# Antibody Fv design against Extracellular matrix protein 1-like from Syngnathidae

Target sequence: PPARPTTLNLPAICSQGQGRPRYPESFFPRSGAGHFRRRAKAINRLESWYAHCCCLDTEDRDAAVLCCTRQAWKQALGQFCIEEFGTMTAHYECCRKQGDERWTCFDSELPNPDYLATPGYIAPTMPVEPDFAFDPIAC

Starting Fv, with each chain numbered sequentially: VH: EVQLQQSGPELEKPGASVKISCKASGYTFTTAYMNWVKQSNGKSLEWIGNIDSLSGSTSYNQKFKGRATLTVDKSSSTAYMQLKSLTSEDSAVYYCARLSLDVLQMDYWGQGTTLTVSS VL: DIQMTQSPASLSASVGETVTITCRASKNIGWVLAWYQQKQGKSPQLLVYNADILAEGVPSRFSGSGSGTQFSLKINSLQPEDFGSYYCQHLSYNSVTFGGGTKLEIK

Structure prediction before any mutation:
Amino acid sequence: PPARPTTLNLPAICSQGQGRPRYPESFFPRSGAGHFRRRAKAINRLESWYAHCCCLDTEDRDAAVLCCTRQAWKQALGQFCIEEFGTMTAHYECCRKQGDERWTCFDSELPNPDYLATPGYIAPTMPVEPDFAFDPIAC
Amino acid sequence: EVQLQQSGPELEKPGASVKISCKASGYTFTTAYMNWVKQSNGKSLEWIGNIDSLSGSTSYNQKFKGRATLTVDKSSSTAYMQLKSLTSEDSAVYYCARLSLDVLQMDYWGQGTTLTVSS
Amino acid sequence: DIQMTQSPASLSASVGETVTITCRASKNIGWVLAWYQQKQGKSPQLLVYNADILAEGVPSRFSGSGSGTQFSLKINSLQPEDFGSYYCQHLSYNSVTFGGGTKLEIK
Repeated sequence: PPARPTTLNLPAICSQGQGRPRYPESFFPRSGAGHFRRRAKAINRLESWYAHCCCLDTEDRDAAVLCCTRQAWKQALGQFCIEEFGTMTAHYECCRKQGDERWTCFDSELPNPDYLATPGYIAPTMPVEPDFAFDPIAC
Repeated sequence: EVQLQQSGPELEKPGASVKISCKASGYTFTTAYMNWVKQSNGKSLEWIGNIDSLSGSTSYNQKFKGRATLTVDKSSSTAYMQLKSLTSEDSAVYYCARLSLDVLQMDYWGQGTTLTVSS
Repeated sequence: DIQMTQSPASLSASVGETVTITCRASKNIGWVLAWYQQKQGKSPQLLVYNADILAEGVPSRFSGSGSGTQFSLKINSLQPEDFGSYYCQHLSYNSVTFGGGTKLEIK
């Protein structure tokens, strides 16, 4: 999973999402790819929720969008952890940690910390994930 | 405080269907999964399935697949479990239980709904 | 399929005693194990998660331990409110599985 949204990477999150990979179900073989499917599902979900967060139209938009994308990031990773607990194989190490240690652990796994787009890539149309429950008070 | 309030006791005949509700309060309903658990004879616990309160996506125990249906109504923060083709073996107490994304376990349970299926 | 074998099935003890309940998984489940307490007439309540982490509000006389396939719940200095049933539980990739339960009765 990608790094935590920050003030530095938020412009890329909102402007370059179509240049980042998506993984439709047809990308995977019918069997033998369960762990890759779970990671891909988290990425697809997160990118869908980032797109919704980036469309917020409020006062203090930058702060609201950052808070929304951070909540989306935590919720997508929490759901990934539940699904990873359902594997018959090794559990992802960060999911064992609790509270802020879990989120810091995921943040340290920085596979694309600047949210760079893949050159020449255009994401396929994907089903929109249902909106997550953005809680502006929790900001 | 998180609360899960279940609908009241049910008495049904074999072959009928029942729908049990679980109303959630004290947290944001769409940030958690709702699980359903059957308790037989006051002892045995069996997982029926869960539902992602946000997407409506479900997973079922194979023993209940095809007979149990889990749904949510996000506007009322209520989860439902429908069980059809009832037999006397379905007589049990049924619980809803929240699986929180923070604790990653069933941290709050409803009070239980007693189902009696009499021939 | 992962099976959880819990022992003993029942246990009699006096207030003030220390008891240990065990749970064995049929496969290595790492640390993904929880313990629940159910007092008579009440719903289950989470006691321990991630094998050894106490849930909020649980007294320190409870402790969980173990990893892999062998897990224990220990209750030091039993109190009257500790009598009831105890269940271990694991989340797997395709189900949630409970142990058969341990009924803890006053001696």

All structures and outcomes here come from computational prediction, and none has been measured experimentally.

## The light-chain face and neighboring heavy-chain loops

Trial 1 is light-chain W31F + N94D. W31, in CDR-L1, rests against target F85, H91, C95 and R96, while N94 has no consistent partner. Predicted binding is weaker, and the starting design stays. The variant cannot be placed reliably, but phenylalanine may be too small to cover the patch that tryptophan spans.

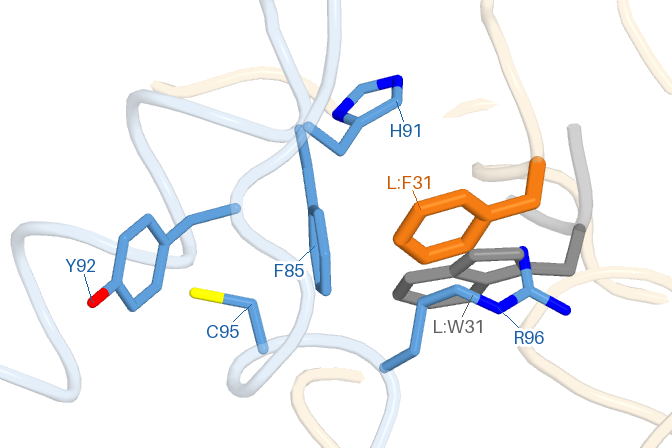
Light-chain W31F near target F85, H91, C95 and R96, with the old side chain gray, the new one orange and target residues blue. These views use one predicted model apiece and draw its polar contacts as dashes; the text follows the consensus of the predictions, so the two can differ.

Trial 2 combines heavy-chain L54A + light-chain Y93D. L54, in CDR-H2, lies against target W49 and D131, and Y93, in CDR-L3, grazes target F85 and G86. The pair ranks worse and is dropped. Its binding position is uncertain, so contacts cannot explain the result.

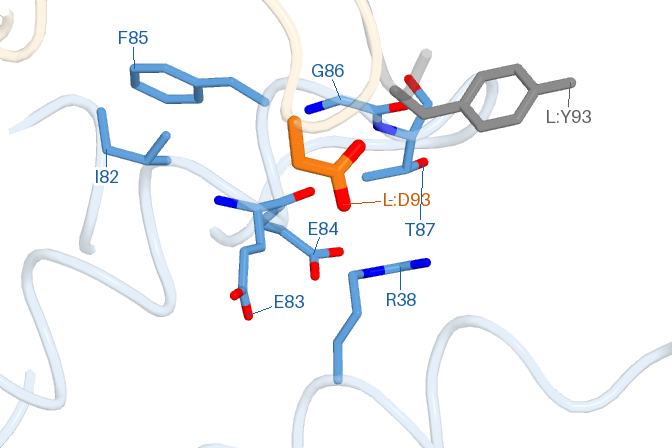
An overlay of light-chain Y93D near target I82, E83, F85 and G86.

Trial 3 makes heavy-chain T30I + light-chain S92G. T30, in CDR-H1, has a backbone hydrogen bond to target Q75, and S92 brushes target F85 and G86. Computed binding goes down, leaving the starting design in place. No dependable pose emerges, though glycine might loosen CDR-L3, or position 30 might prefer threonine's small, neutral polar group.

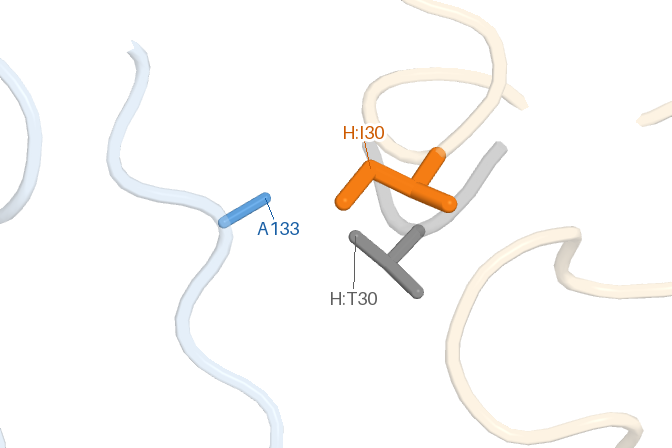
Heavy-chain T30I beside target A133.

Trial 4 pairs heavy-chain D52N + light-chain Y93D. D52 only skims target Q79, as Y93 does target F85 and G86. The result ranks better and becomes the best design so far. N52 has no lasting contact, while D93 sits against target I82 and E83 despite sharing E83's negative charge. Heavy-chain L104 gains target G78, light-chain S92 settles onto target F85, and heavy-chain L101 loses target Q79. A small shift in fit may be responsible, but Y93D also appears in trial 2 and cannot take the credit alone.

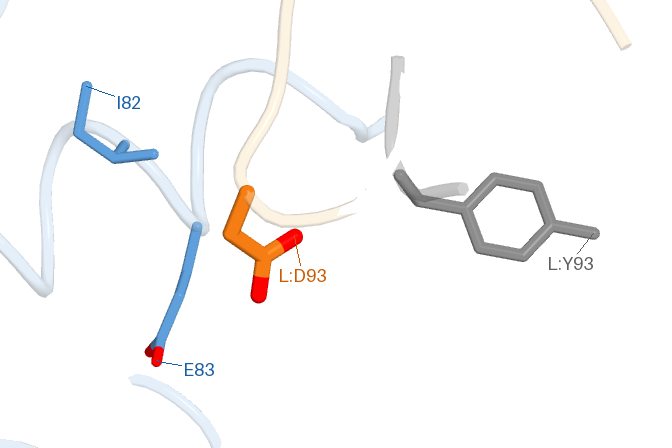
An overlay of light-chain Y93D beside target I82 and E83.

## CDR-H3 and the surrounding rim

Trial 5 introduces heavy-chain L104P + light-chain S92G. L104, in CDR-H3, nestles among target G78, C81, I82, F85 and R102, and S92 touches target F85. Predicted binding is much weaker, and neither mutation is kept. The complex is poorly defined. Proline probably cannot fill leucine's largely hydrophobic niche, although S92G is now shared by two unfavorable pairs.

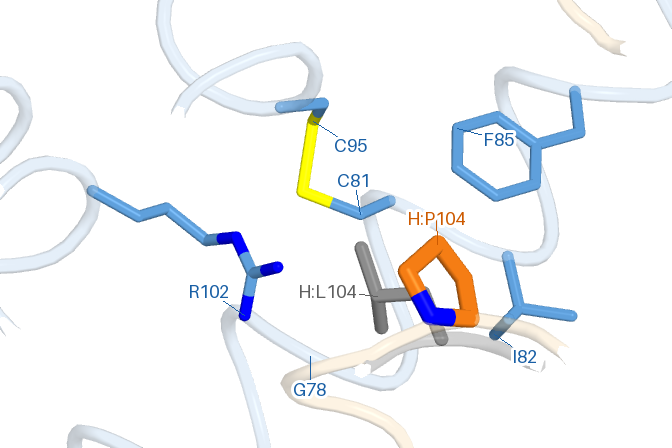
An overlay of heavy-chain L104P among target G78, C81, I82, F85 and R102.

In trial 6, the mutations are heavy-chain T28F + light-chain L91I. T28 lies against target D135 and hydrogen-bonds to it, while L91 lightly touches target I82 and F85. The pair is computed to be highly unfavorable and is discarded. There is no trustworthy pose, but phenylalanine lacks a hydroxyl to offer the aspartate, a plausible cost.

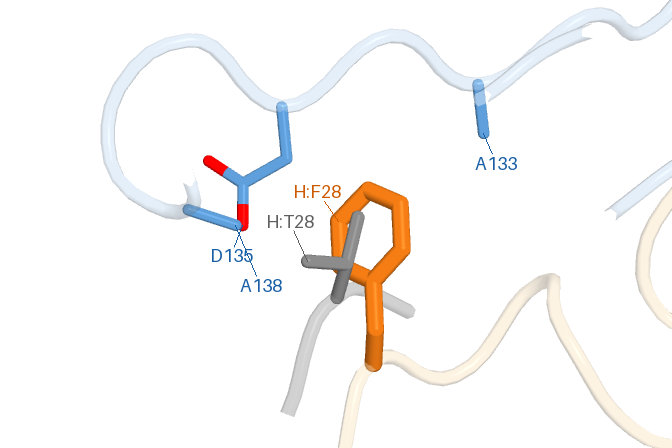
Heavy-chain T28F near target A133, D135 and A138.

Trial 7 tests heavy-chain T31N + light-chain N28S. T31 has only glancing contact with target Q75, as N28 has with target T87 and M88. This variant ranks far worse, so the trial 4 design stands. Its placement is unresolved, and such faint original contacts do not explain the drop.

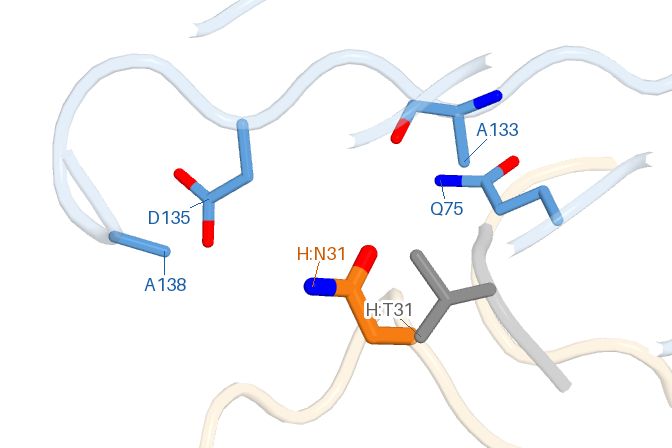
Heavy-chain T31N near target Q75, A133 and D135.

Trial 8 brings together heavy-chain L54A + light-chain L91I. L54 now rests on target F132 and A133, and L91 still grazes target I82 and F85. Computed binding goes up, and both mutations carry forward. A54 and heavy-chain S55 meet target D131, I91 just reaches target F85, and light-chain H90 gains a hydrogen bond to that residue's backbone. The loops may be seating better. Each mutation has already appeared in an unfavorable pair, so their value seems to depend on context.

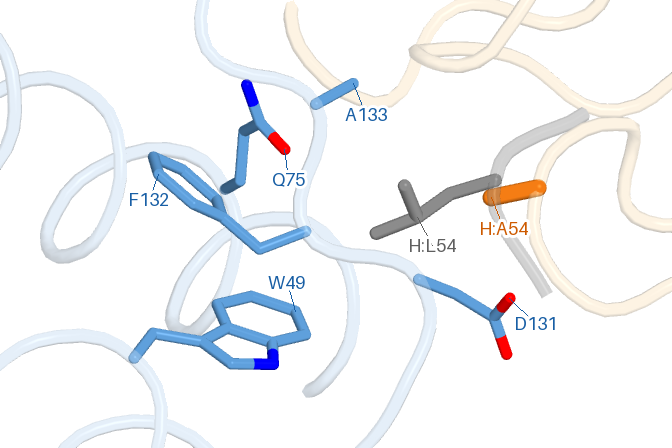
Heavy-chain L54A near target D131, F132 and A133.

Trial 9 is heavy-chain T31N + light-chain I53N. T31 brushes target Q75 and A133, while I53, in CDR-L2, leans on target Q98. The pair is predicted to be beneficial and gives the new best design so far. N31 makes fuller contact with target Q75, and N53 has no regular partner. Heavy-chain V103 gains a backbone hydrogen bond to target Q98, heavy-chain T30 meets target A133, and light-chain N50 closes against target R96. Asparagine may suit this polar rim, though trial 7 shows that T31N is no guarantee.

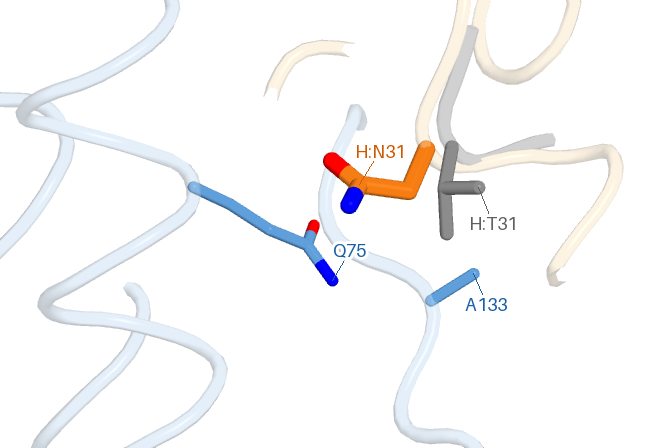
Heavy-chain T31N beside target Q75 and A133.

Trial 10 applies heavy-chain T28W + D102F. T28 holds its hydrogen bond to target D135, and D102 has a backbone hydrogen bond to target R102. Computed binding falls sharply, and the pair is set aside. With no reliable pose, the cause is tentative: a second aromatic replaces the T28 hydroxyl, and a negative charge disappears beside an arginine.

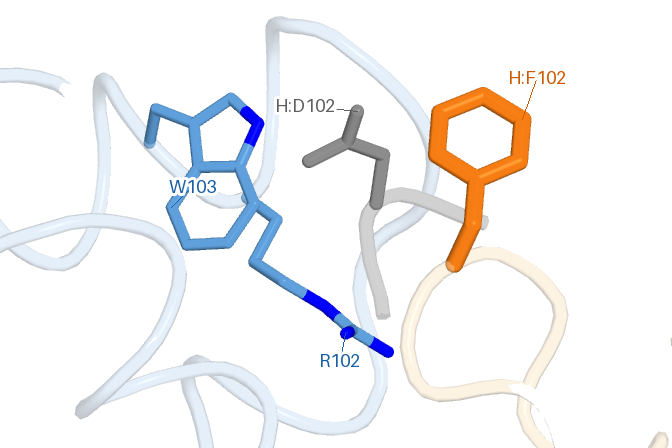
Heavy-chain D102F near target R102 and W103.

## CDR-L1 and the center of the interface

Trial 11 joins heavy-chain S55D + light-chain I29M. S55 touches target D131, and I29 has a backbone hydrogen bond to target H91. Predicted binding is stronger, making this the best design so far. M29 keeps the bond, which needs no particular side chain. D55 just brushes target P130, and heavy-chain A54 loses target D131. These contacts do not account for the gain.

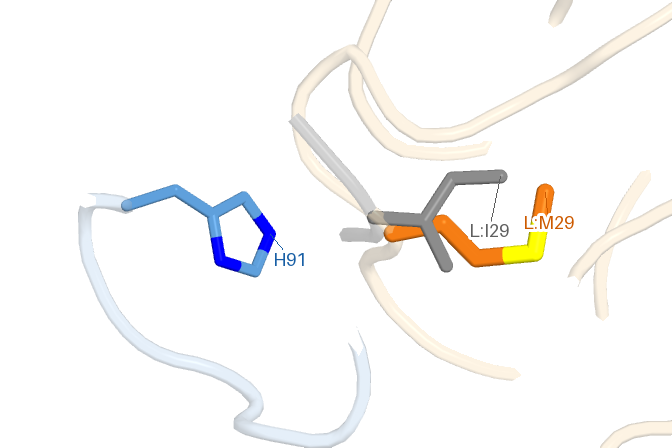
Light-chain I29M beside target H91.

Trial 12 makes light-chain G30N + W31F. G30 skims target H91, and W31 covers target F85, H91, C95 and R96. The variant ranks far worse and is not retained. Its pose is uncertain. W31F again accompanies a loss, consistent with a need for the larger ring, but replacing glycine could also strain the loop.

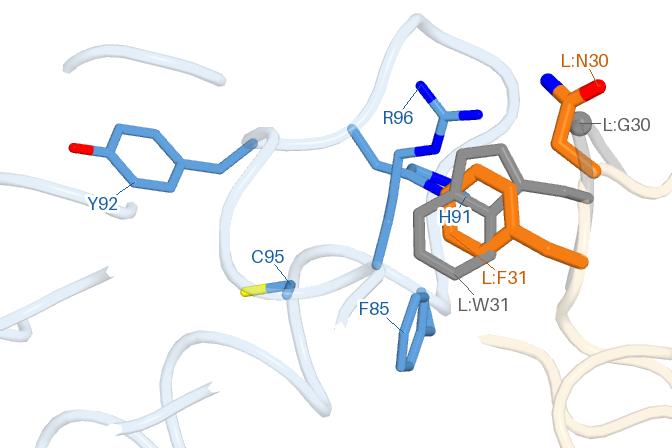
Light-chain G30N + W31F near target F85, H91, C95 and R96.

Trial 13 combines heavy-chain T30D + light-chain V32L. T30 lies against target A133, and V32 fits against target F85 and H91. The pair is predicted to be strongly deleterious, so the trial 11 design stays. The Fv has no well-defined position. Leucine may crowd the two rings, or aspartate may sit poorly near the target's acidic D131 and D135.

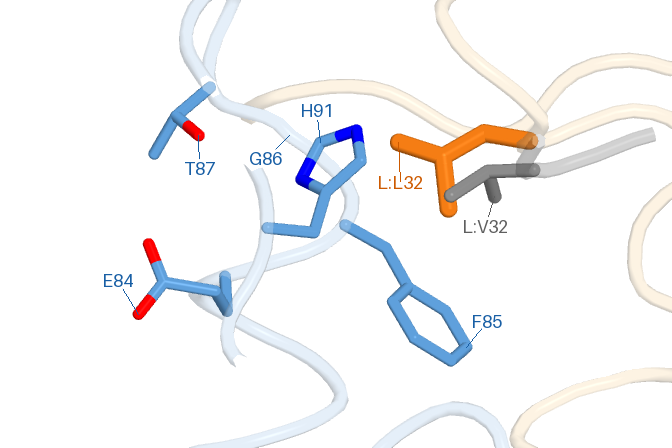
An overlay of light-chain V32L near target F85 and H91.

In trial 14, heavy-chain D102N + L104R alters CDR-H3. D102 makes its backbone hydrogen bond to target R102, and L104 contacts target G78, C81, F85 and R102. Predicted binding is far weaker, and both mutations are dropped. No pose is convincing, but the pair removes a negative charge and adds a positive one near target R102, while giving up leucine's hydrophobic fit.

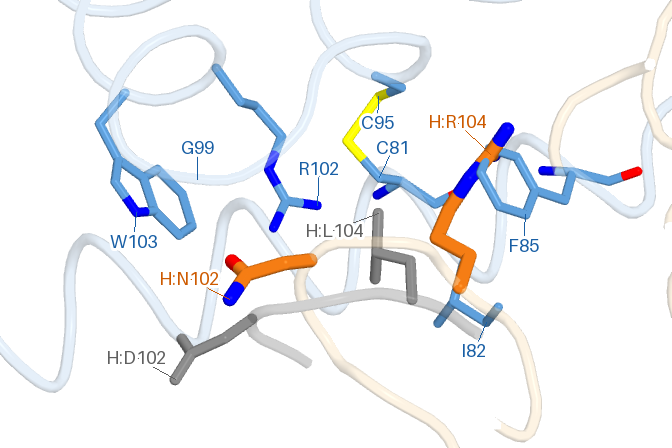
An overlay of heavy-chain D102N + L104R near target C81, I82, F85 and R102.

Trial 15 tests light-chain K27L + V32T. K27 lies along target M88, and V32 sits against target F85 and H91. Computed binding goes down steeply, and the pair is left behind. The arrangement is unresolved. Threonine keeps valine's shape but adds polarity, so position 32 may need both the right size and a nonpolar surface. K27L could also contribute.

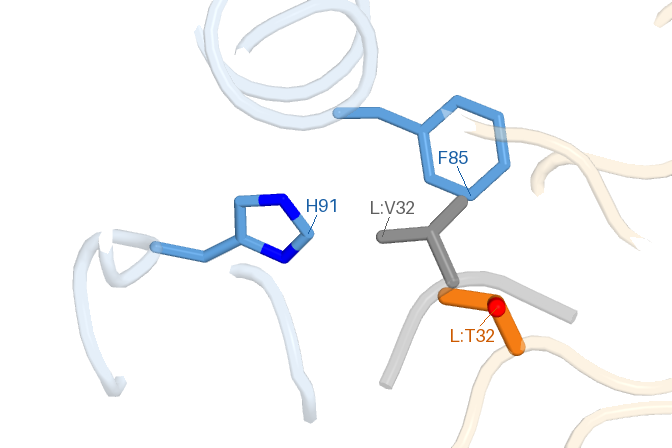
Light-chain V32T beside target F85 and H91.

Trial 16 pairs heavy-chain L99M + light-chain G30F. L99 rests on target I82, and G30 grazes target H91. The combination is computed to be very unfavorable and is not adopted. Without a dependable pose, one can only infer that position 30 has little room for a side chain, or that methionine fits target I82 less well.

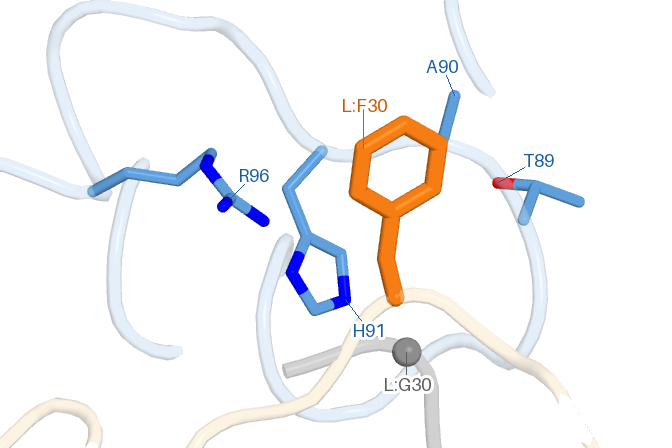
Light-chain G30F near target T89, A90, H91 and R96.

## The resulting design and the target's preferences

The best design overall comes from trial 11. It carries heavy-chain T31N + D52N + L54A + S55D and light-chain I29M + I53N + L91I + Y93D. It ranks far better than the starting design, and its interface is predicted with confidence.

Final sequence: VH: EVQLQQSGPELEKPGASVKISCKASGYTFTNAYMNWVKQSNGKSLEWIGNINSADGSTSYNQKFKGRATLTVDKSSSTAYMQLKSLTSEDSAVYYCARLSLDVLQMDYWGQGTTLTVSS VL: DIQMTQSPASLSASVGETVTITCRASKNMGWVLAWYQQKQGKSPQLLVYNADNLAEGVPSRFSGSGSGTQFSLKINSLQPEDFGSYYCQHISDNSVTFGGGTKLEIK

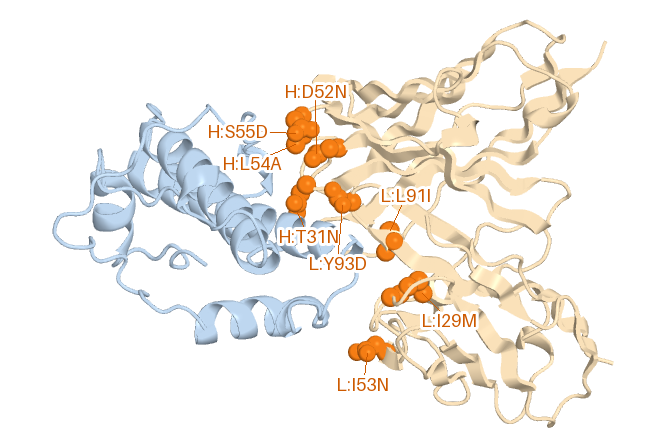
The final complex, with the target pale blue, the binder pale orange and side chains that differ from the start as orange spheres.

The predictions favor a closely fitted hydrophobic center around target I82, F85 and H91. Heavy-chain L99 and L104 supply aliphatic side chains, light-chain W31 a broad aromatic ring, and light-chain V32 a compact nonpolar group. Light-chain I2 and K27 flank target M88.

Around this center, the models favor polar partners. Heavy-chain T28 hydrogen-bonds to target D135, heavy-chain Y33 hydrogen-bonds to target Q79, and light-chain D52 forms a salt bridge with target R96. Bonds involving backbone atoms link heavy-chain D102 and V103 to target R102 and Q98, and light-chain M29, N50, H90 and D93 to target H91, R96, F85 and I82, respectively. The retained mutations mostly lie at the rim or at light contacts.

Because every trial changes two residues, the cautions are provisional. In the heavy chain, the predictions argue against aromatics at 28, isoleucine or aspartate at 30, losing the acid at 102, and proline or arginine at 104. In the light chain, they argue against adding a side chain at G30, shrinking W31, making V32 larger or polar, and glycine at 92.